Fitting a nanobody to the helical face of an HPt domain

A binder at this site has to cover an oily patch of methionine, phenylalanine and leucine side chains while coping with the charged residues around it. Burying nonpolar surface pays only if the shapes fit and nearby polar groups find partners or stay in water. The target is an HPt domain-containing protein from Rhodonellum, possibly just one domain of it, and the binder is a 126-residue nanobody. All structures and outcomes here are unverified predictions from a model, not measurements.

Target sequence: MIEDMVEGDEDFKSELVSAILHSLLELKEKYQEGATLQNAEIIQQIRHKTKPTLTMFGMERLTEVVNAGKVLIEEKGFEHTEFPKHLEDFLESIHLAIEFMKAYISLQEK

Starting nanobody: QVQLQESGGGLVAAGGSLRLSCAASGNTSRIVNMGWYRQAPGKERELVASITGRGRTNYADSVKGRFTISRDNAKNTVYLAMASLKPEDTAVYYCAAMSIERDPRDSSSYEIVVYWGQGTQVTVSS

Computed backbone of the complex, before any changes:
Amino acid sequence: MIEDMVEGDEDFKSELVSAILHSLLELKEKYQEGATLQNAEIIQQIRHKTKPTLTMFGMERLTEVVNAGKVLIEEKGFEHTEFPKHLEDFLESIHLAIEFMKAYISLQEK
Amino acid sequence: QVQLQESGGGLVAAGGSLRLSCAASGNTSRIVNMGWYRQAPGKERELVASITGRGRTNYADSVKGRFTISRDNAKNTVYLAMASLKPEDTAVYYCAAMSIERDPRDSSSYEIVVYWGQGTQVTVSS
């Protein structure tokens, strides 16, 4: 996937992998901020910004969790009994995606 | 800095075919992926198909076997050949291009920028 996008250009590959990781870290930070502040607009903005990246790089589980979050927040709000479990699912999903990208960067450095 | 122009939408009977085109212009050298998204009324925009510079494709399950994405690298153009169209394929189809650009606040950092076309309507009558 990433290798196909950069076509053997190692510098461009490093730039792409770094940009993906940056996007995931921003998603994690803003999602947690929005949840803490109970601010749907913060989460909506970061979801809108990052979801094309998630879908185009094939991050299916994270995309599903983010989509489920939209429905839950808009229909039931942050105080609903389902929200803590949703946030836990998001944090698990984003953690796995971030760790995958960090491992990818570590292999490049060797 | 990247502009996308879609064409090829329209009205077609169920079972019919259409071919969408998306031409990219501007600073296209840093585009890493291009594809098609669609948005039906009242629904979220969803990925339909994407293609890399080496021609690796990805499709949504709902269109596999019916839609084919292809790319003409010399023209920076992607195509979506849609066959066996169904009423549920009715949507506005958007071309997207994903570019890796320097962060304007920190030239040692990179960010993903997604460019969108204006959208083209596809309507499949039953």
């Amino acid at each position: 996937m990433i290798e196909d996008m950069v076509e053997g250009d190692e510098d461009f590959k490093s730039e792409l992998v770094s940009a993906i990781l940056h996007s995931l870290l921003e998603l994690k930070e803003k999602y947690q901020e929005g949840a803490t502040l109970q601010n749907a607009e913060i989460i909506q903005q970061i979801r809108h910004k990052t979801k094309p990246t998630l879908t185009m790089f094939g991050m299916e589980r994270l995309t599903e969790v983010v989509n489920a979050g939209k429905v839950l927040i808009e229909e039931k709000g942050f105080e609903h009994t389902e929200f803590p479990k949703h946030l836990e699912d998001f944090l698990e999903s984003i953690h796995l995606a971030i760790e995958f990208m960090k491992a990818y960067i570590s292999l490049q450095e060797k | 800095q990247v502009q996308l122009q879609e064409s090829g939408g329209g009205l077609v009977a169920a079972g019919g075919s259409l071919r969408l085109s998306c031409a990219a212009s501007g600073n296209t050298s840093r585009i890493v992926n291009m594809g098609w998204y669609r948005q039906a009324p009242g629904k979220e925009r969803e990925l339909v198909a994407s293609i890399t510079g080496r021609g690796r494709t990805n499709y949504a399950d709902s269109v596999k076997g019916r839609f084919t994405i292809s790319r003409d690298n010399a023209k920076n153009t992607v195509y979506l050949a849609m066959a066996s169209l169904k009423p549920e394929d009715t949507a506005v189809y958007y071309c997207a291009a994903m570019s890796i650009e320097r962060d304007p606040r920190d030239s040692s950092s990179y960010e993903i920028v997604v460019y969108w076309g204006q959208g083209t309507q596809v309507t499949v009558s039953s």

Residues are numbered sequentially along each chain, not by an antibody scheme. At the start, the binder's CDR1 and CDR3 loops cover the target's Phe12, Leu16 and Met56, CDR2 lies against its Asp4 and Met5, and the framework meets the helix bearing its Pro52 and Thr55. Each round alters the best design so far, called the template.

Round one puts proline in place of the binder's Tyr110, in CDR3, and the variant is predicted to gain affinity. Tyrosine lies against the target's Glu15 and hydrogen bonds to it, whereas proline only grazes that helix. Meanwhile the binder's Arg102 forms a salt bridge with Glu15. The smaller residue may make room for this pairing, or stiffen the loop usefully. Pro110 enters the template.

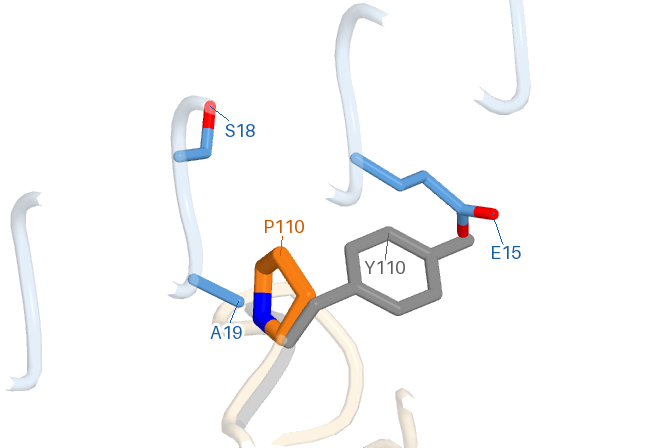
Proline in place of binder Tyr110 near target Glu15, Ser18 and Ala19, with the old side chain gray, the new one orange and target residues blue. In every panel, a dashed line is a polar contact in that particular model; the discussion ignores those that don't recur across predictions.

Round two tries glutamate in place of Met98, in CDR3, and predicted recognition of the target is about equal to the template's. Methionine rests on the target's Thr53, Met56 and Phe57. Glutamate gives up Phe57 but hydrogen bonds to the side chain and backbone of Thr53, which may offset the cost of a charge on an oily surface. The template stands.

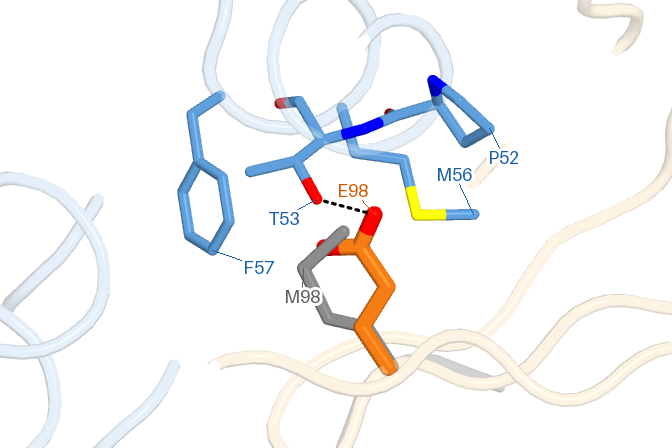
Glutamate in place of binder Met98, with target Pro52, Thr53, Met56 and Phe57.

Round three combines proline in place of Asn33, in CDR1, with valine in place of Ile112, in CDR3. Predicted binding holds. Proline keeps asparagine's contacts with the target's Met5 and Met56 and adds Phe57, while valine touches Ala19, Ile20 and Thr53 as isoleucine does. Both could be harmless, or their effects could cancel. Neither is kept.

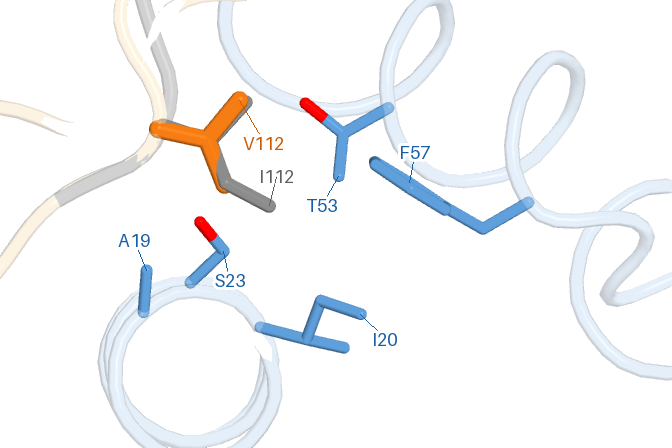
Valine in place of binder Ile112, with target Ala19, Ile20, Thr53 and Phe57.

In round four, alanine in place of Thr52, in CDR2, together with phenylalanine in place of Ile100, in CDR3, is predicted to reduce affinity sharply. In the template, the threonine touches the target's Asp4 and Met5, and the isoleucine sits among its Phe12, Glu15, Leu16 and Ala19. The variant has no reliably modelled binding position, so its contacts cannot be read. Crowding by the ring and lost CDR2 packing are both plausible. The pair is dropped.

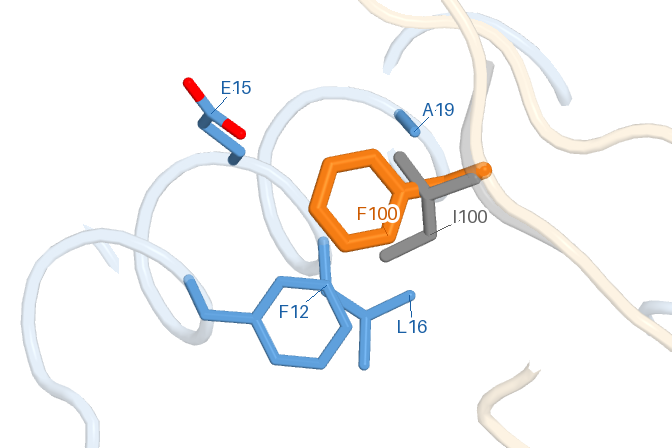
Phenylalanine in place of binder Ile100, with target Phe12, Glu15, Leu16 and Ala19.

Round five swaps in methionine in place of Arg30, in CDR1, and the nanobody ends up a weaker binder in the model. Both side chains lie against the target's Phe12, but only arginine can form the salt bridge with its Glu15. The charge therefore seems to matter, although the binder's Ile112 also slips off the target's Thr53. Arg30 stays.

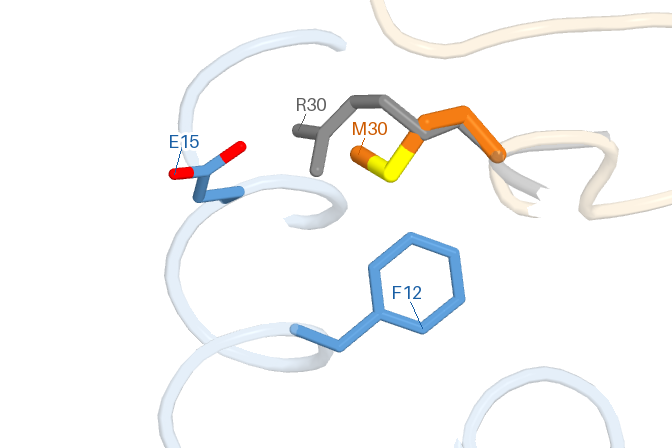
Methionine in place of binder Arg30, with target Phe12 and Glu15.

In round six, the variant with valine in place of Asn33 is expected to gain affinity. Both residues touch the target's Met5 and Met56, but a small hydrocarbon probably suits those methionines better than an amide, which is costly to remove from water. The binder's Leu47 and Ser50 also close onto Met56, while some contacts near the target's N-terminus lapse. Val33 joins the template.

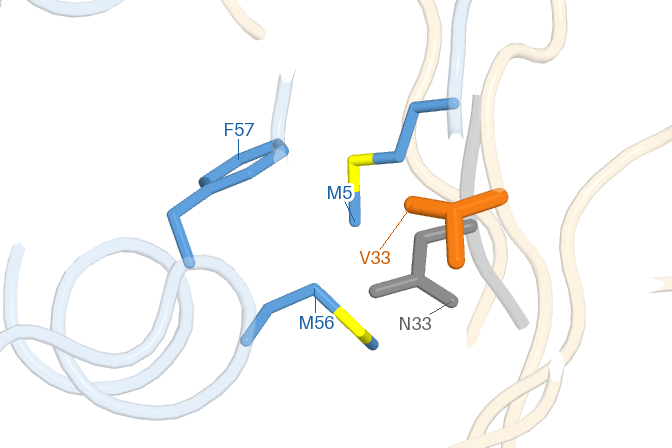
Valine in place of binder Asn33, with target Met5, Met56 and Phe57.

Round seven puts leucine in place of neighbouring Val32, and modelled recognition is poorer than the template's. Leucine keeps the target's Phe12 and reaches its Phe57 as well, but the binder's Tyr37 loses its hydrogen bond to the target's Thr55. The longer side chain may nudge the nanobody out of position, so an extra contact need not be a gain. Val32 remains.

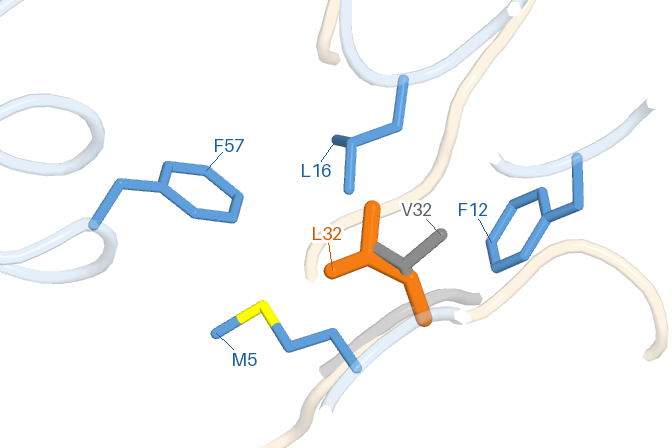
Leucine in place of binder Val32, with target Met5, Phe12, Leu16 and Phe57.

Round eight makes two CDR3 replacements, leucine in place of Ile112 and serine in place of Val114, and predicted binding improves. Isoleucine here touches the target's Ala19, Ile20 and Phe57; leucine retains these and adds Thr53. Valine only brushes Thr53, whereas serine settles against the target's Pro52. Leucine's different branching may fit between the helices better, but the credit cannot be divided. Both are carried forward.

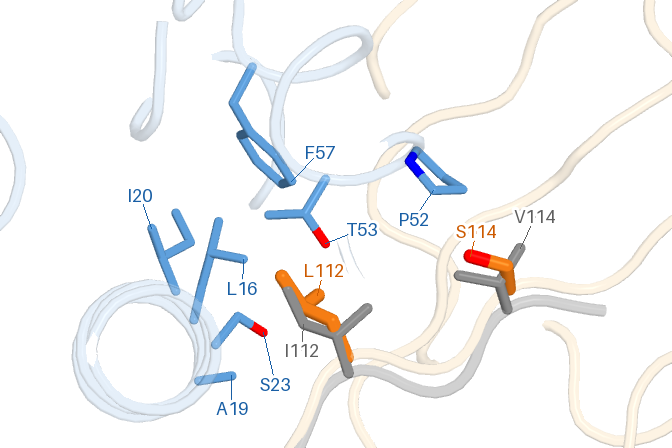
Leucine in place of binder Ile112 and serine in place of Val114, with target Ala19, Ile20, Pro52, Thr53 and Phe57.

In round nine, threonine in place of Gly35, in CDR1, plus valine in place of Leu112 is predicted to reduce affinity. Threonine, like glycine, hardly reaches the target's Met56. Valine keeps only Ala19 of leucine's partners, and the binder's Tyr37 loses hold of the target's Thr55 and Met56. An underfilled pocket is possible, but valine kept more contacts in round three, so the threonine may share responsibility. Neither is adopted.

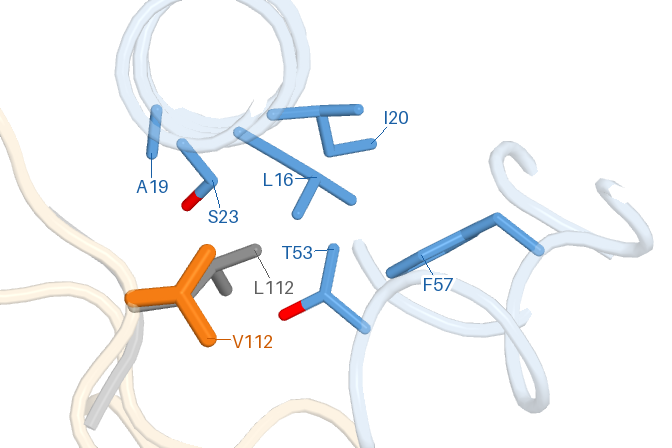
Valine in place of binder Leu112, with target Ala19, Ile20, Thr53 and Phe57.

Round ten swaps in arginine in place of Ala96, in CDR3, and phenylalanine in place of Leu112, giving what is predicted to be a much weaker binder. Alanine skims the target's Met56, and arginine merely skims its Pro52, with no salt bridge. Phenylalanine keeps leucine's partners and adds the target's Leu16, yet the bond from binder Tyr37 to target Thr55 disappears. Excess bulk, an unpaired charge or both could be responsible. The template is unchanged.

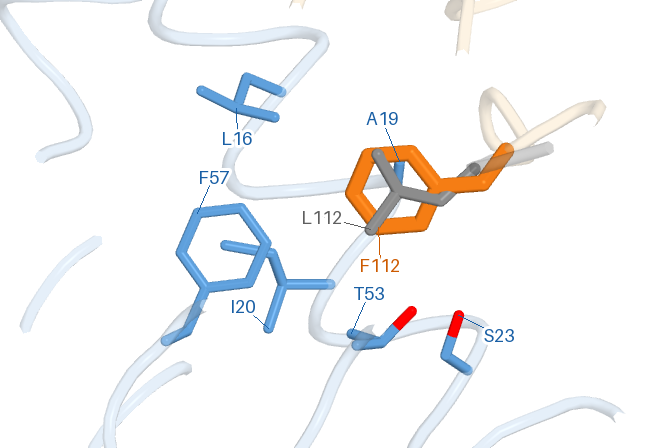
Phenylalanine in place of binder Leu112, with target Leu16, Ala19, Ile20, Thr53 and Phe57.

In round eleven, the variant with methionine in place of Ile100 and tryptophan in place of Leu112 is expected to lose a great deal of affinity. Methionine keeps the target's Phe12, Glu15 and Leu16 and adds Ala19. Tryptophan reaches Leu16 and hydrogen bonds to the target's Thr53, but leaves Ala19 and Ile20. Its ring may be too large to sit where leucine does, though the flexible methionine could also carry a cost. Both are discarded.

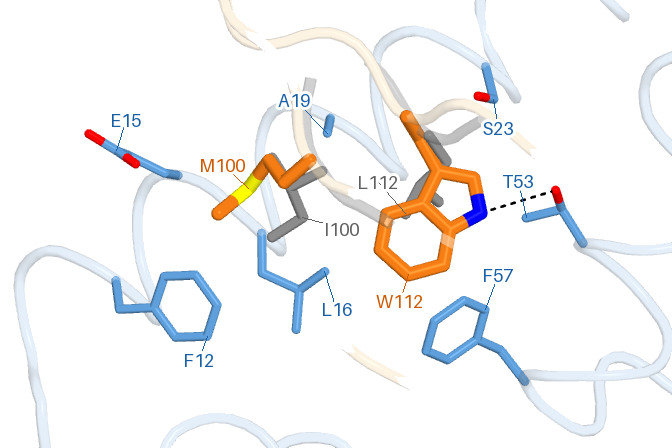
Tryptophan in place of binder Leu112 and methionine in place of Ile100, with target Phe12, Glu15, Leu16, Ala19, Thr53 and Phe57.

Round twelve pairs arginine in place of Gly53, in CDR2, with valine in place of Met98, and computed recognition roughly equals the template's. Arginine preserves glycine's backbone hydrogen bond to the target's Asp4, lies along its Met5 and Phe12, and forms a salt bridge with its Glu7. Valine retains the target's Pro52 but loses Thr53 and Met56. A gain in one place may cancel a loss in the other. Neither is kept.

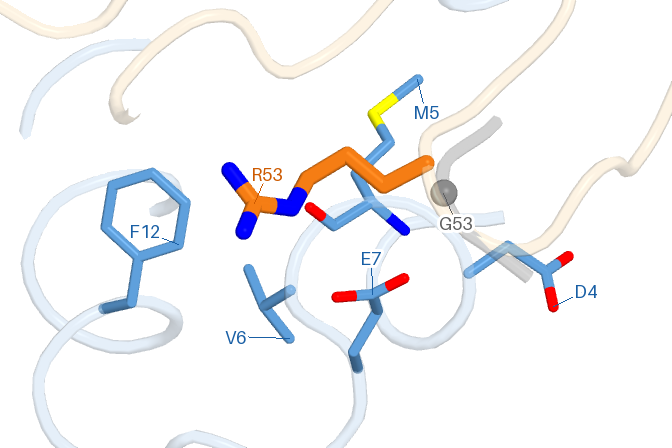
Arginine in place of binder Gly53, with target Asp4, Met5, Glu7 and Phe12.

With histidine in place of Gly53 and leucine in place of Ala96, in round thirteen, predicted binding holds. Histidine trades the backbone bond to the target's Asp4 for contact with its Phe12, and leucine stays as marginal to the target's Met56 as alanine is. Both positions seem able to take a larger side chain, without evident benefit. The template stands.

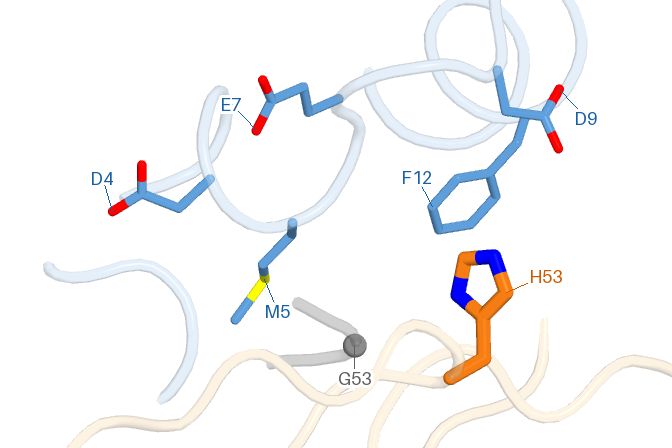
Histidine in place of binder Gly53, with target Asp4, Met5, Glu7 and Phe12.

In round fourteen, isoleucine in place of both Met98 and Glu111, in CDR3, is predicted to enhance affinity. Ile98 keeps the target's Pro52 and Met56 and exchanges Thr53 for the more hydrophobic Phe57. Ile111 rests on the target's His22, which glutamate scarcely touches. Salt bridges also return between binder Glu44 and target Lys51, and between binder Arg102 and target Glu15. Better nonpolar packing at either position could explain the gain, and both enter the template.

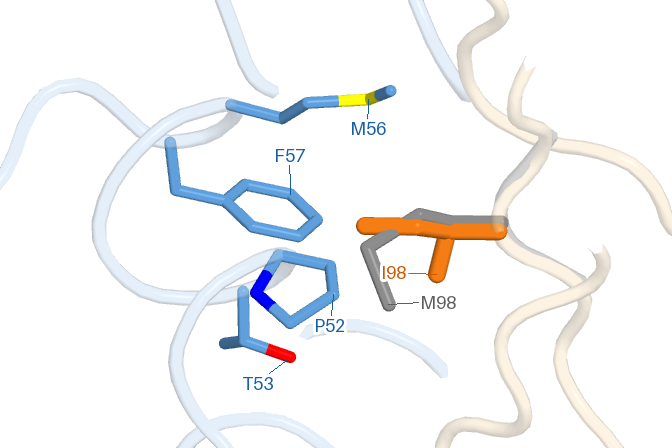
Isoleucine in place of binder Met98, with target Pro52, Thr53, Met56 and Phe57.

Round fifteen swaps in aspartate in place of Pro110, and the nanobody ends up a weaker binder by prediction. Proline now rests on the target's Glu15 and Ser18, whereas aspartate brings a negative charge close to that glutamate. Repulsion is the likely cause, perhaps along with a looser loop, and CDR2 also loses contacts with the target's Asp4. Pro110 stays.

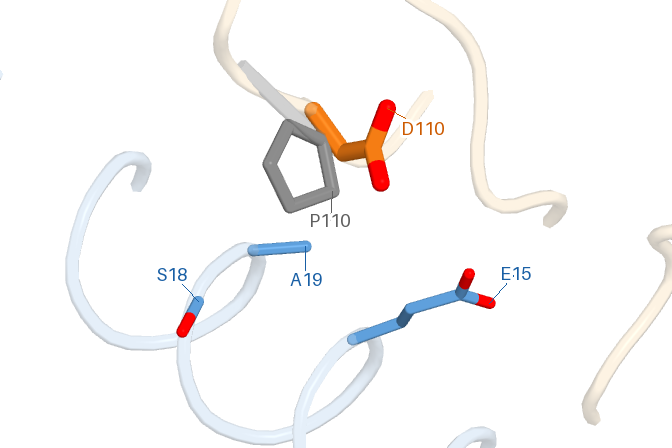
Aspartate in place of binder Pro110, with target Glu15, Ser18 and Ala19.

In round sixteen, the variant with valine in place of Ile98 is predicted to lose affinity. One carbon shorter, valine still touches the target's Pro52 but no longer Met56 or Phe57, and the binder's Glu44 loses its salt bridge to the target's Lys51. Reach appears to matter here, as it may have in round twelve, where the accompanying arginine could have masked a loss. Ile98 is retained.

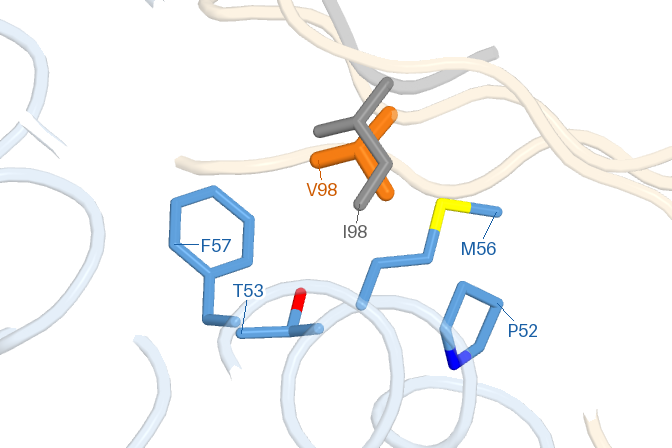
Valine in place of binder Ile98, with target Pro52, Thr53, Met56 and Phe57.

The best design is thus the template from round fourteen, carrying Val33, Ile98, Pro110, Ile111, Leu112 and Ser114. It is predicted to bind far better than the starting nanobody, with a confidently modelled interface.

Final nanobody: QVQLQESGGGLVAAGGSLRLSCAASGNTSRIVVMGWYRQAPGKERELVASITGRGRTNYADSVKGRFTISRDNAKNTVYLAMASLKPEDTAVYYCAAISIERDPRDSSSPILVSYWGQGTQVTVSS

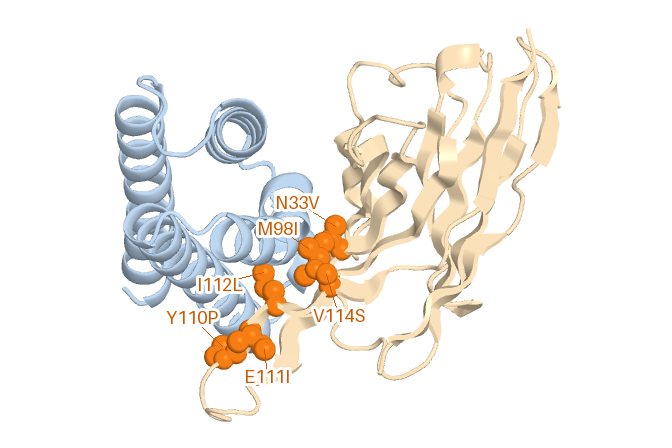
The final complex, with the target pale blue, the binder pale orange and side chains that differ from the start as orange spheres.

For this target, the predictions favor closely fitted aliphatic side chains over the oily centre. These are the binder's Val32 and Ile100 on the target's Phe12 and Leu16, Val33 on its Met5 and Met56, Ile98 reaching its Met56 and Phe57, and Leu112 spanning its Ala19, Ile20, Thr53 and Phe57. Leu112, Ser114 and Ile111 each arrived with a second replacement, so their individual worth is uncertain.

Around that centre, the predictions favor complementary polar groups: the binder's Arg30 and Arg102 at the target's Glu15, Arg56 at its Asp4, Glu44 at its Lys51, and Tyr37 hydrogen bonded to its Thr55. Near Glu15, they prefer a compact, uncharged proline at binder position 110. They argue against an acid there, against removing the charge at 30, lengthening 32 or shortening 98. Aromatic rings at binder positions 100 and 112 also look best avoided, although these appeared only in paired replacements.